# Mutants of a minibinder against LivF

The target was the branched-chain amino acid transport ATP-binding protein LivF from Micrococcales.

Target sequence: MLEVKNVSAYYGDAQALEDVSLTLPDTGITAFLGPNAAGKTTTLKVISGLIRPASGSVWFEGEDITRLTPMKRVDLGIVQVPEGRKLFGSRTVEDNLLLGGYTSRKDGKTKERLDYVYECFPRLLERRTQEAGLLSGGEQQMVAIGRGLMARPKVLMIDEMSLGLAPVVVEQMFELIGSIATSDMSVLLVEQHVQNALEVANVGTVIEGGQTRLTGTAEELLASDVVRESYFGG

Starting binder sequence: MFGEENSPRFKAYYIAYLFWDFEVFDGVKGNSPKYEKLDKKIAEKLLEYVKNLDDDDVDGDKVFEILDEFR

The two are predicted to dock like this:
Amino acid sequence: MLEVKNVSAYYGDAQALEDVSLTLPDTGITAFLGPNAAGKTTTLKVISGLIRPASGSVWFEGEDITRLTPMKRVDLGIVQVPEGRKLFGSRTVEDNLLLGGYTSRKDGKTKERLDYVYECFPRLLERRTQEAGLLSGGEQQMVAIGRGLMARPKVLMIDEMSLGLAPVVVEQMFELIGSIATSDMSVLLVEQHVQNALEVANVGTVIEGGQTRLTGTAEELLASDVVRESYFGG
Amino acid sequence: MFGEENSPRFKAYYIAYLFWDFEVFDGVKGNSPKYEKLDKKIAEKLLEYVKNLDDDDVDGDKVFEILDEFR
Repeated sequence: MLEVKNVSAYYGDAQALEDVSLTLPDTGITAFLGPNAAGKTTTLKVISGLIRPASGSVWFEGEDITRLTPMKRVDLGIVQVPEGRKLFGSRTVEDNLLLGGYTSRKDGKTKERLDYVYECFPRLLERRTQEAGLLSGGEQQMVAIGRGLMARPKVLMIDEMSLGLAPVVVEQMFELIGSIATSDMSVLLVEQHVQNALEVANVGTVIEGGQTRLTGTAEELLASDVVRESYFGG
Repeated sequence: MFGEENSPRFKAYYIAYLFWDFEVFDGVKGNSPKYEKLDKKIAEKLLEYVKNLDDDDVDGDKVFEILDEFR
């Protein structure tokens, strides 16, 4: 179980998070929802160890990990699929996938994980030797997720997977996420597209203005005036 | 890079990937040709720092300092 406990964080003098709390169960899909600039990505950076909180703590499997380095957090199985995909465009699809497995490279199972990723994303197998930068946006997103799967995640945090994708591709990606979530992996979906995220999520947390606003089941959140005003309001 | 998973170069690319999610590269999202040149330069700069270090000795503050050159 991953827990963010009362975290406050700053970019210089500008406060980005104020007393943010978030709990991910050991398995299943949690939606993390909020408007642009609500603090979603900042929260993921705190969990990944890329931003040090000014106060509060991060806990994983009952241990305080707040001071662990990003690489050690990945080694524990806390893996982020970043916004913007961050592929090495001049490297092949397969090179980018293999890079995700860096922390697990000594276990002798790299080929097995690569084969699993290609089973999840047959399109990538077909293009495995192609330069990643030449892929469509949807295919690049598949590489980014597959790269994350190569790290043997216990927690897979996906930051705005749907950004810049056509609606039909978005639906396909969310269906795929639902199918690859397993009984031994917890998925955190950070999204602006509330309906698609909540169709696959078990629970969700809404953040706004750098603060946790509401936590509930997917059904409760879809019915909530807070969600409607934050995402659908005009 | 398959079969080179223990090389210093592979490590440099991994560290560039791991720390790349700070917002120093506004507009790098999804654009291959421009992105290619910048990611190679970042990886090459990090190679000099990491090539003689064990994984556990990589200092995140030093990585951020190197990456700030590209802000």

All structures and effects on binding were predicted by computation, not measured.

## Y17E

With Y17E applied, predicted binding to the target was greatly reduced. In the parent, Y17 in helix 1 lay against target P82, F88 and R147, whereas the mutant could not be placed reliably. Glutamate probably could not replace the ring's packing, even with an arginine nearby.

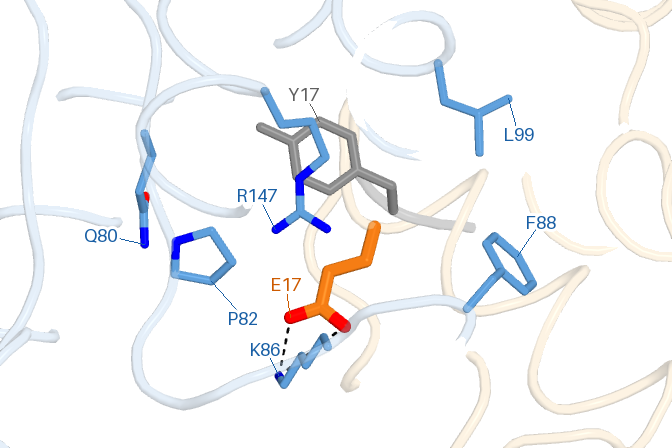
Y17E, with the old side chain in gray, the new one in orange and target Q80, P82, K86, F88, L99 and R147 in blue. Only one of the repeated predictions is pictured each time, with dashes for its possible hydrogen bonds; the text goes by what most predictions agree on, which may be fewer bonds.

## Y17F

Against the target, Y17F made for an essentially unchanged binder in the predictions. Phenylalanine kept the contacts with target P82, F88 and R147, while those of binder F2 and A16 shifted. Together with Y17E, this suggested that the ring mattered more than its hydroxyl. The parent was retained.

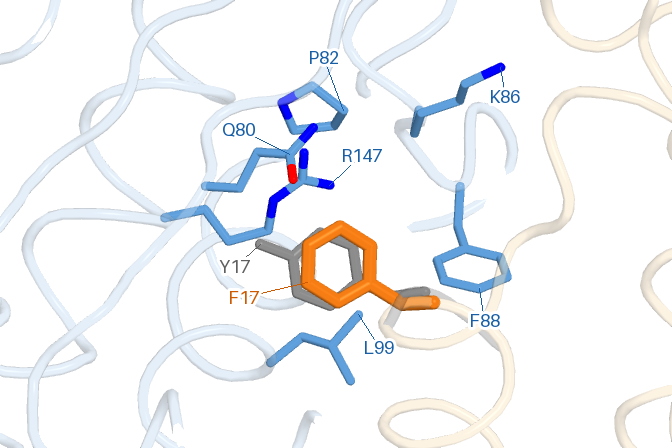
Y17F with target Q80, P82, K86, F88, L99 and R147.

## F19K

Introducing F19K into the binder lowered its predicted affinity. F19 in helix 1 had rested on target L50 and P70, and the mutant had no dependable binding mode. A charged side chain was probably a poor match for this nonpolar patch.

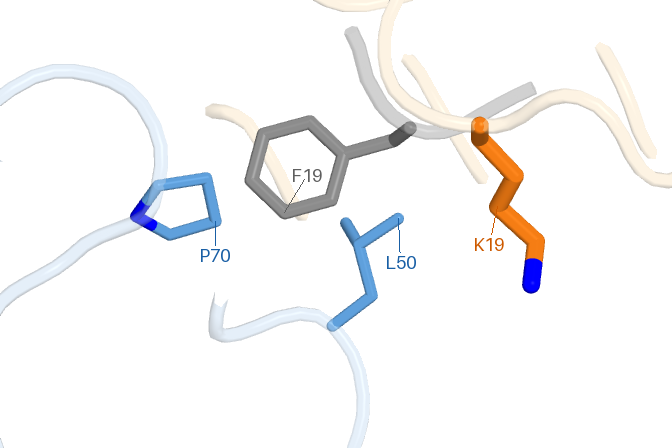
F19K beside target L50 and P70.

## F64I

With F64I applied, modelled binding was maintained. F64 in helix 3 only grazed target L50, and isoleucine made no consistent contact, so there was apparently little to lose. The mutation was not kept.

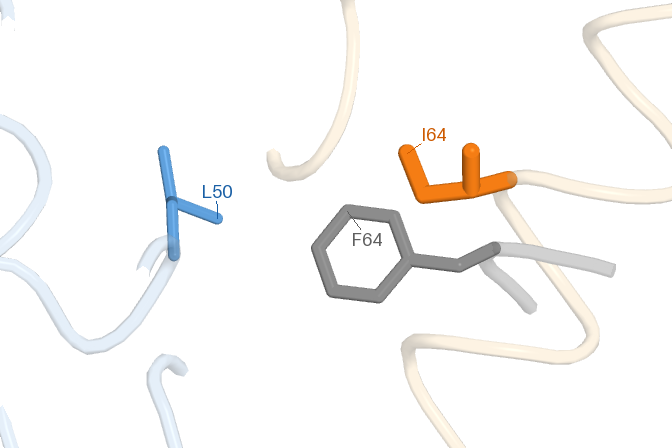
F64I with target L50.

## F10E

F10E made for a far worse predicted binder. F10 in helix 1 had nestled against target L98, L99 and Y102, and no reliable complex emerged for the mutant. The likely costs were lost aromatic packing and stripping water from a carboxylate at a hydrophobic surface.

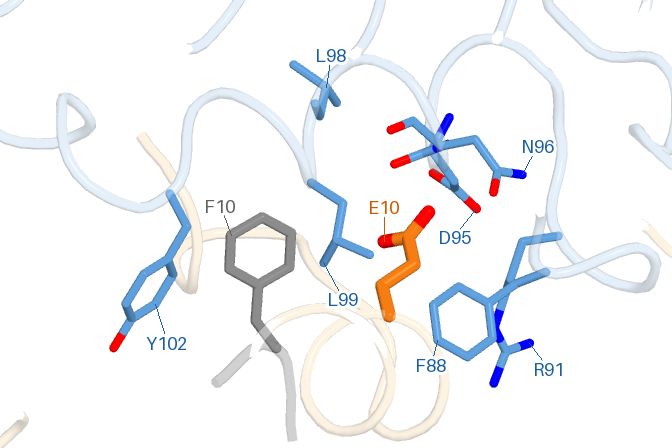
F10E laid onto the parent's pose, with target F88, R91, D95, N96, L98, L99 and Y102.

## Y13V

Introducing Y13V lowered the computed affinity. Y13 in helix 1 had contacted target F88, R91 and L99, and the mutant's placement was uncertain. Valine may have been too short to span these residues, and its β-branched shape is also less suited to a helix.

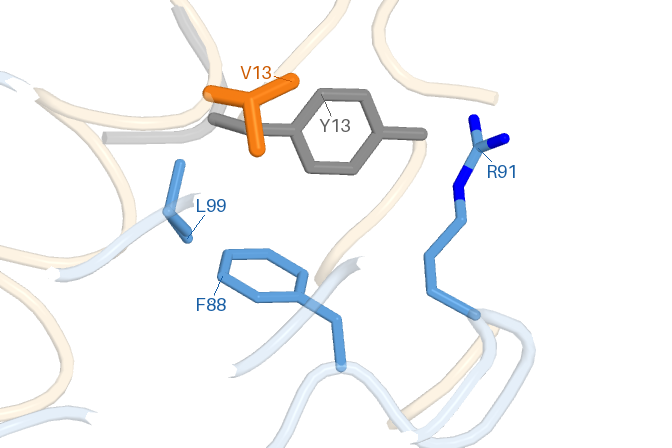
Y13V with target F88, R91 and L99.

## F64W

With F64W applied, binding was predicted to stay about the same. The larger ring formed no lasting contact in place of the marginal one with target L50. As with F64I, position 64 appeared peripheral, and the starting design remained the parent.

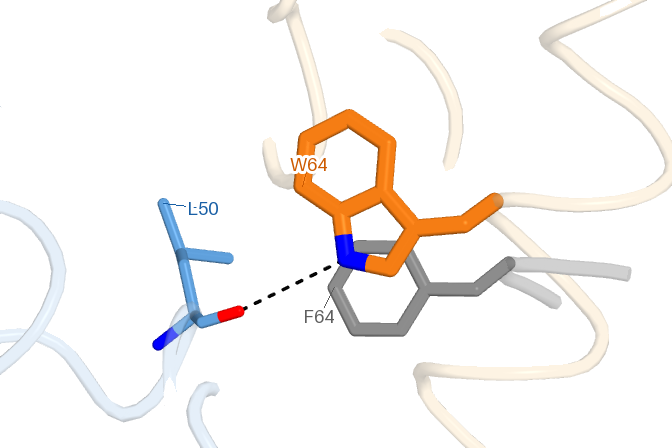
F64W with target L50.

## Y17E, W20Y and E36T

Together, Y17E, W20Y and E36T made for a much poorer binder in the predictions. In the parent, loop residue W20 lay against target K86 and formed a backbone hydrogen bond to it, while E36 in helix 2 touched target S90. The mutant could not be positioned with confidence. Y17E had been very damaging alone and could account for the result, leaving the effects of the other two unknown.

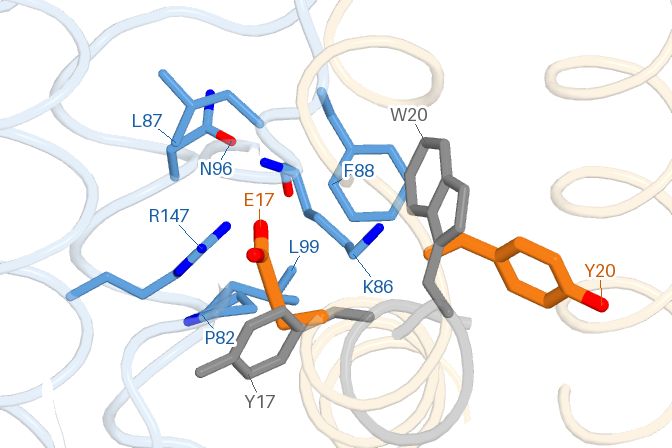
Y17E and W20Y laid onto the parent's pose, with target P82, K86, L87, F88, N96, L99 and R147.

## E5M

Introducing E5M raised the predicted affinity. In the binder's N-terminal loop, E5 had leaned on target R105, and methionine reached G101 and T110 as well. Nearby, binder F2 gained target F88, R91 and D95, although binder F2 and F10 lost target L98, and binder Y13 lost R91. A flexible nonpolar side chain may have seated the loop more snugly. This mutant became the parent.

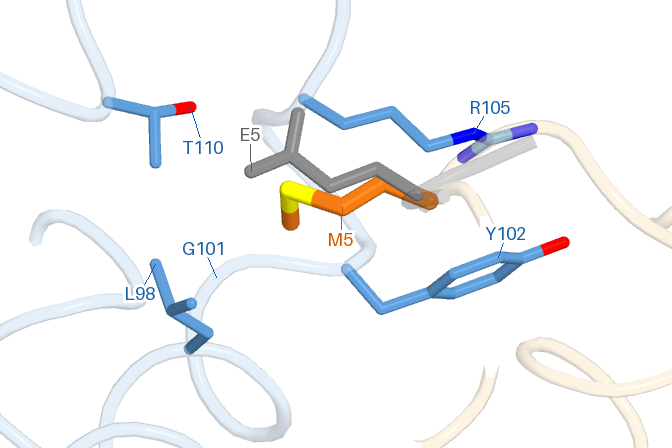
E5M with target L98, G101, Y102, R105 and T110.

## F2I, Y14I and V28W

With F2I, Y14I and V28W applied, expected binding fell sharply. Loop residue F2 had covered target F88, R91, D95 and L99, and Y14 in helix 1 had covered target M71, L99, Y102 and T103. Loop residue V28 only brushed target Q140. The mutant gave no trustworthy complex. Losing two well-packed rings was a plausible cause, but no mutation was tested separately.

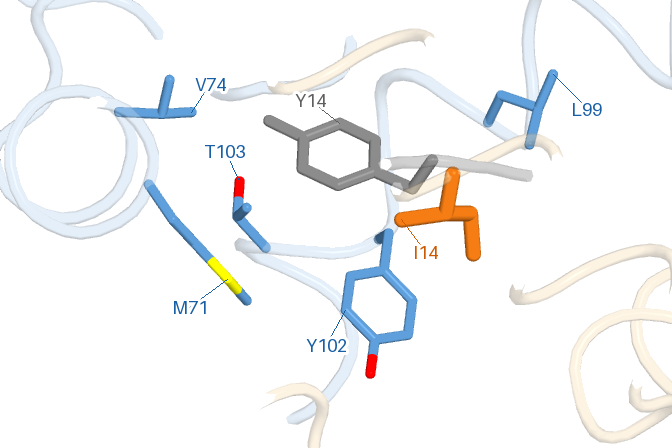
Y14I with target M71, V74, L99, Y102 and T103.

## V28I

V28I made for a binder of similar predicted strength. Isoleucine skimmed target G133 as well as Q140, but these contacts were probably too light to matter. The parent was unchanged.

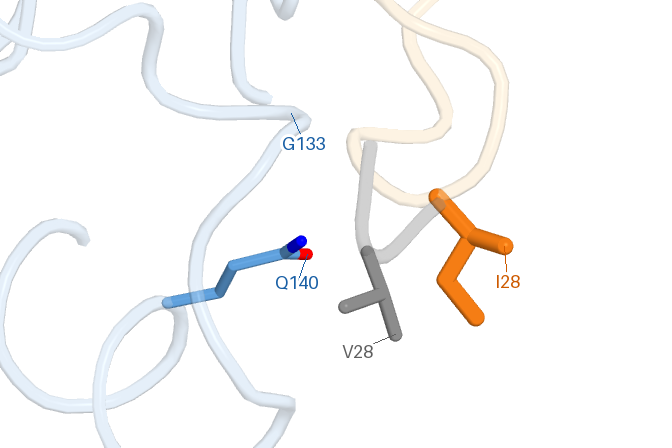
V28I, with the parent laid onto the mutant's pose, near target G133 and Q140.

## F19Y, W20S and S32M

Introducing F19Y, W20S and S32M raised the computed affinity. Y19 preserved the packing against target L50 and P70, and S20 kept the backbone hydrogen bond to target K86, a bond that needs no particular side chain. Position 32 in helix 2 had no stable target contact before or after, and binder M1 lost its backbone hydrogen bond to target D95. These contacts did not explain the gain. All three mutations were carried forward.

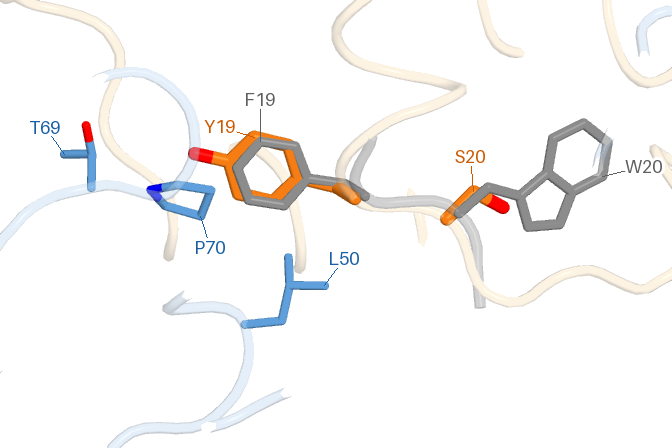
F19Y and W20S with target L50, T69 and P70.

## D39A

With D39A applied, predicted binding was enhanced. Position 39 in helix 2 sat against target F88 both before and after. Alanine removed a charge beside that ring and generally favors helices, and either effect may have helped.

Helix 1 contacts also shifted. Binder Y17 gained a backbone hydrogen bond to target K86 but left F88, binder L18 reached target V74, and binder Y19 exchanged target L50 for M71. In the N-terminal loop, M5 lost target R105. The mutant became the parent.

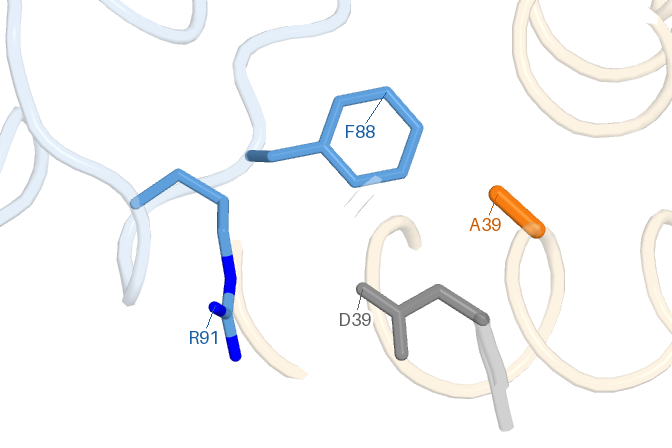
D39A beside target F88 and R91.

## F22Y and Y35R

Against the target, F22Y and Y35R made for a better predicted binder. Loop residue F22 had lain against target K86, whereas Y22 only grazed target L50. In helix 2, Y35 had contacted target K86, L87 and F88, of which R35 kept only K86.

Elsewhere, binder Y19 regained target L50, binder S20 settled against target K86, and binder D21 formed a backbone hydrogen bond to target K45. Binder Y17 and L18 lost their contacts with target K86 and V74, respectively. A rearranged loop may have outweighed the losses, but neither mutation could be credited alone. Both were kept.

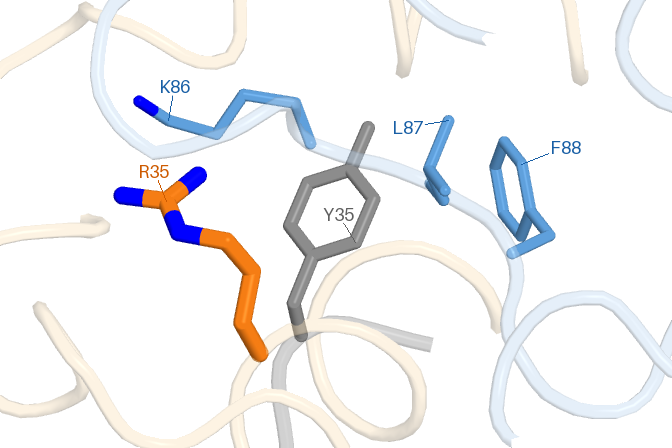
Y35R with target K86, L87 and F88.

## D56E

Introducing D56E left the predicted affinity about the same. Either acidic residue at this loop position made only glancing contact with target K72, so the extra length apparently added little. The mutation was not adopted.

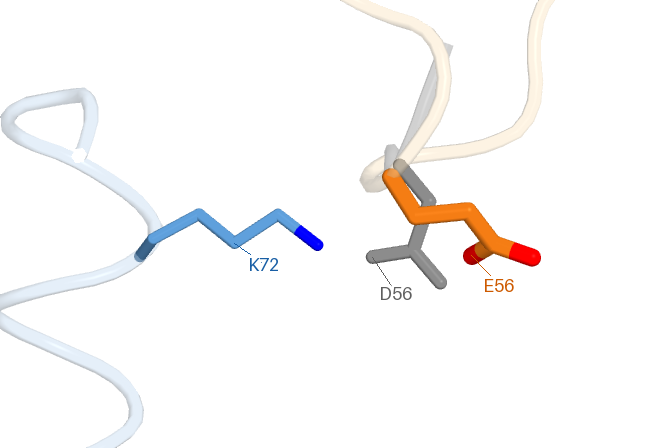
D56E near target K72.

## The final design

The best design combined E5M, F19Y, W20S, F22Y, S32M, Y35R and D39A. It was predicted to bind far better than the start, and its interface was modelled with confidence.

Final binder sequence: MFGEMNSPRFKAYYIAYLYSDYEVFDGVKGNMPKREKLAKKIAEKLLEYVKNLDDDDVDGDKVFEILDEFR

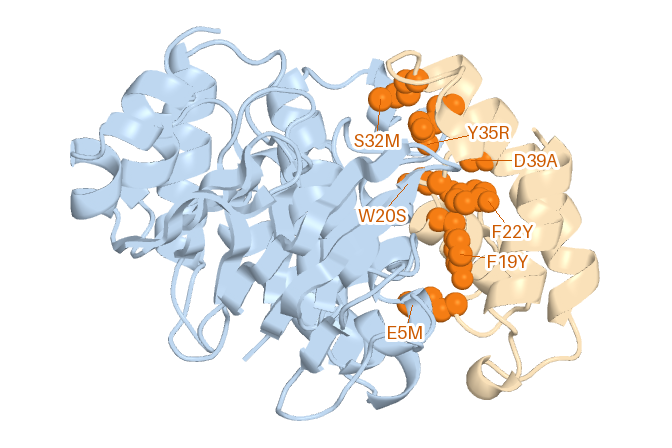
The final complex, with the target in pale blue, the binder in pale orange and side chains that differ from the start as orange spheres.

## What the predictions favored

The predictions favored an aromatic face on binder helix 1. In the final model, F10 and Y14 covered the target surface around L99 and Y102, and Y13 met target F88. Binder Y17 lay against target L99 and R147, hydrogen bonding to the latter, while binder L18 and Y19 together covered target L50, P70 and M71. Phenylalanine and tyrosine both appeared acceptable at positions 17 and 19.

Around this core, the predictions favored methionine at binder position 5, near the well-packed F2, and alanine at position 39 against target F88. Polar contacts completed the modelled interface, including binder D21 with target K86, binder E36 with target S90 and binder D55 with target R105, although none was tested alone. The changes at binder positions 19, 20, 22, 32 and 35 were favored only in groups, and single mutations at 28, 56 and 64 made little difference.

The predictions argued against placing charges at binder positions 10, 17 and 19, against shortening Y13 to valine and, less certainly, against removing the rings of F2 and Y14.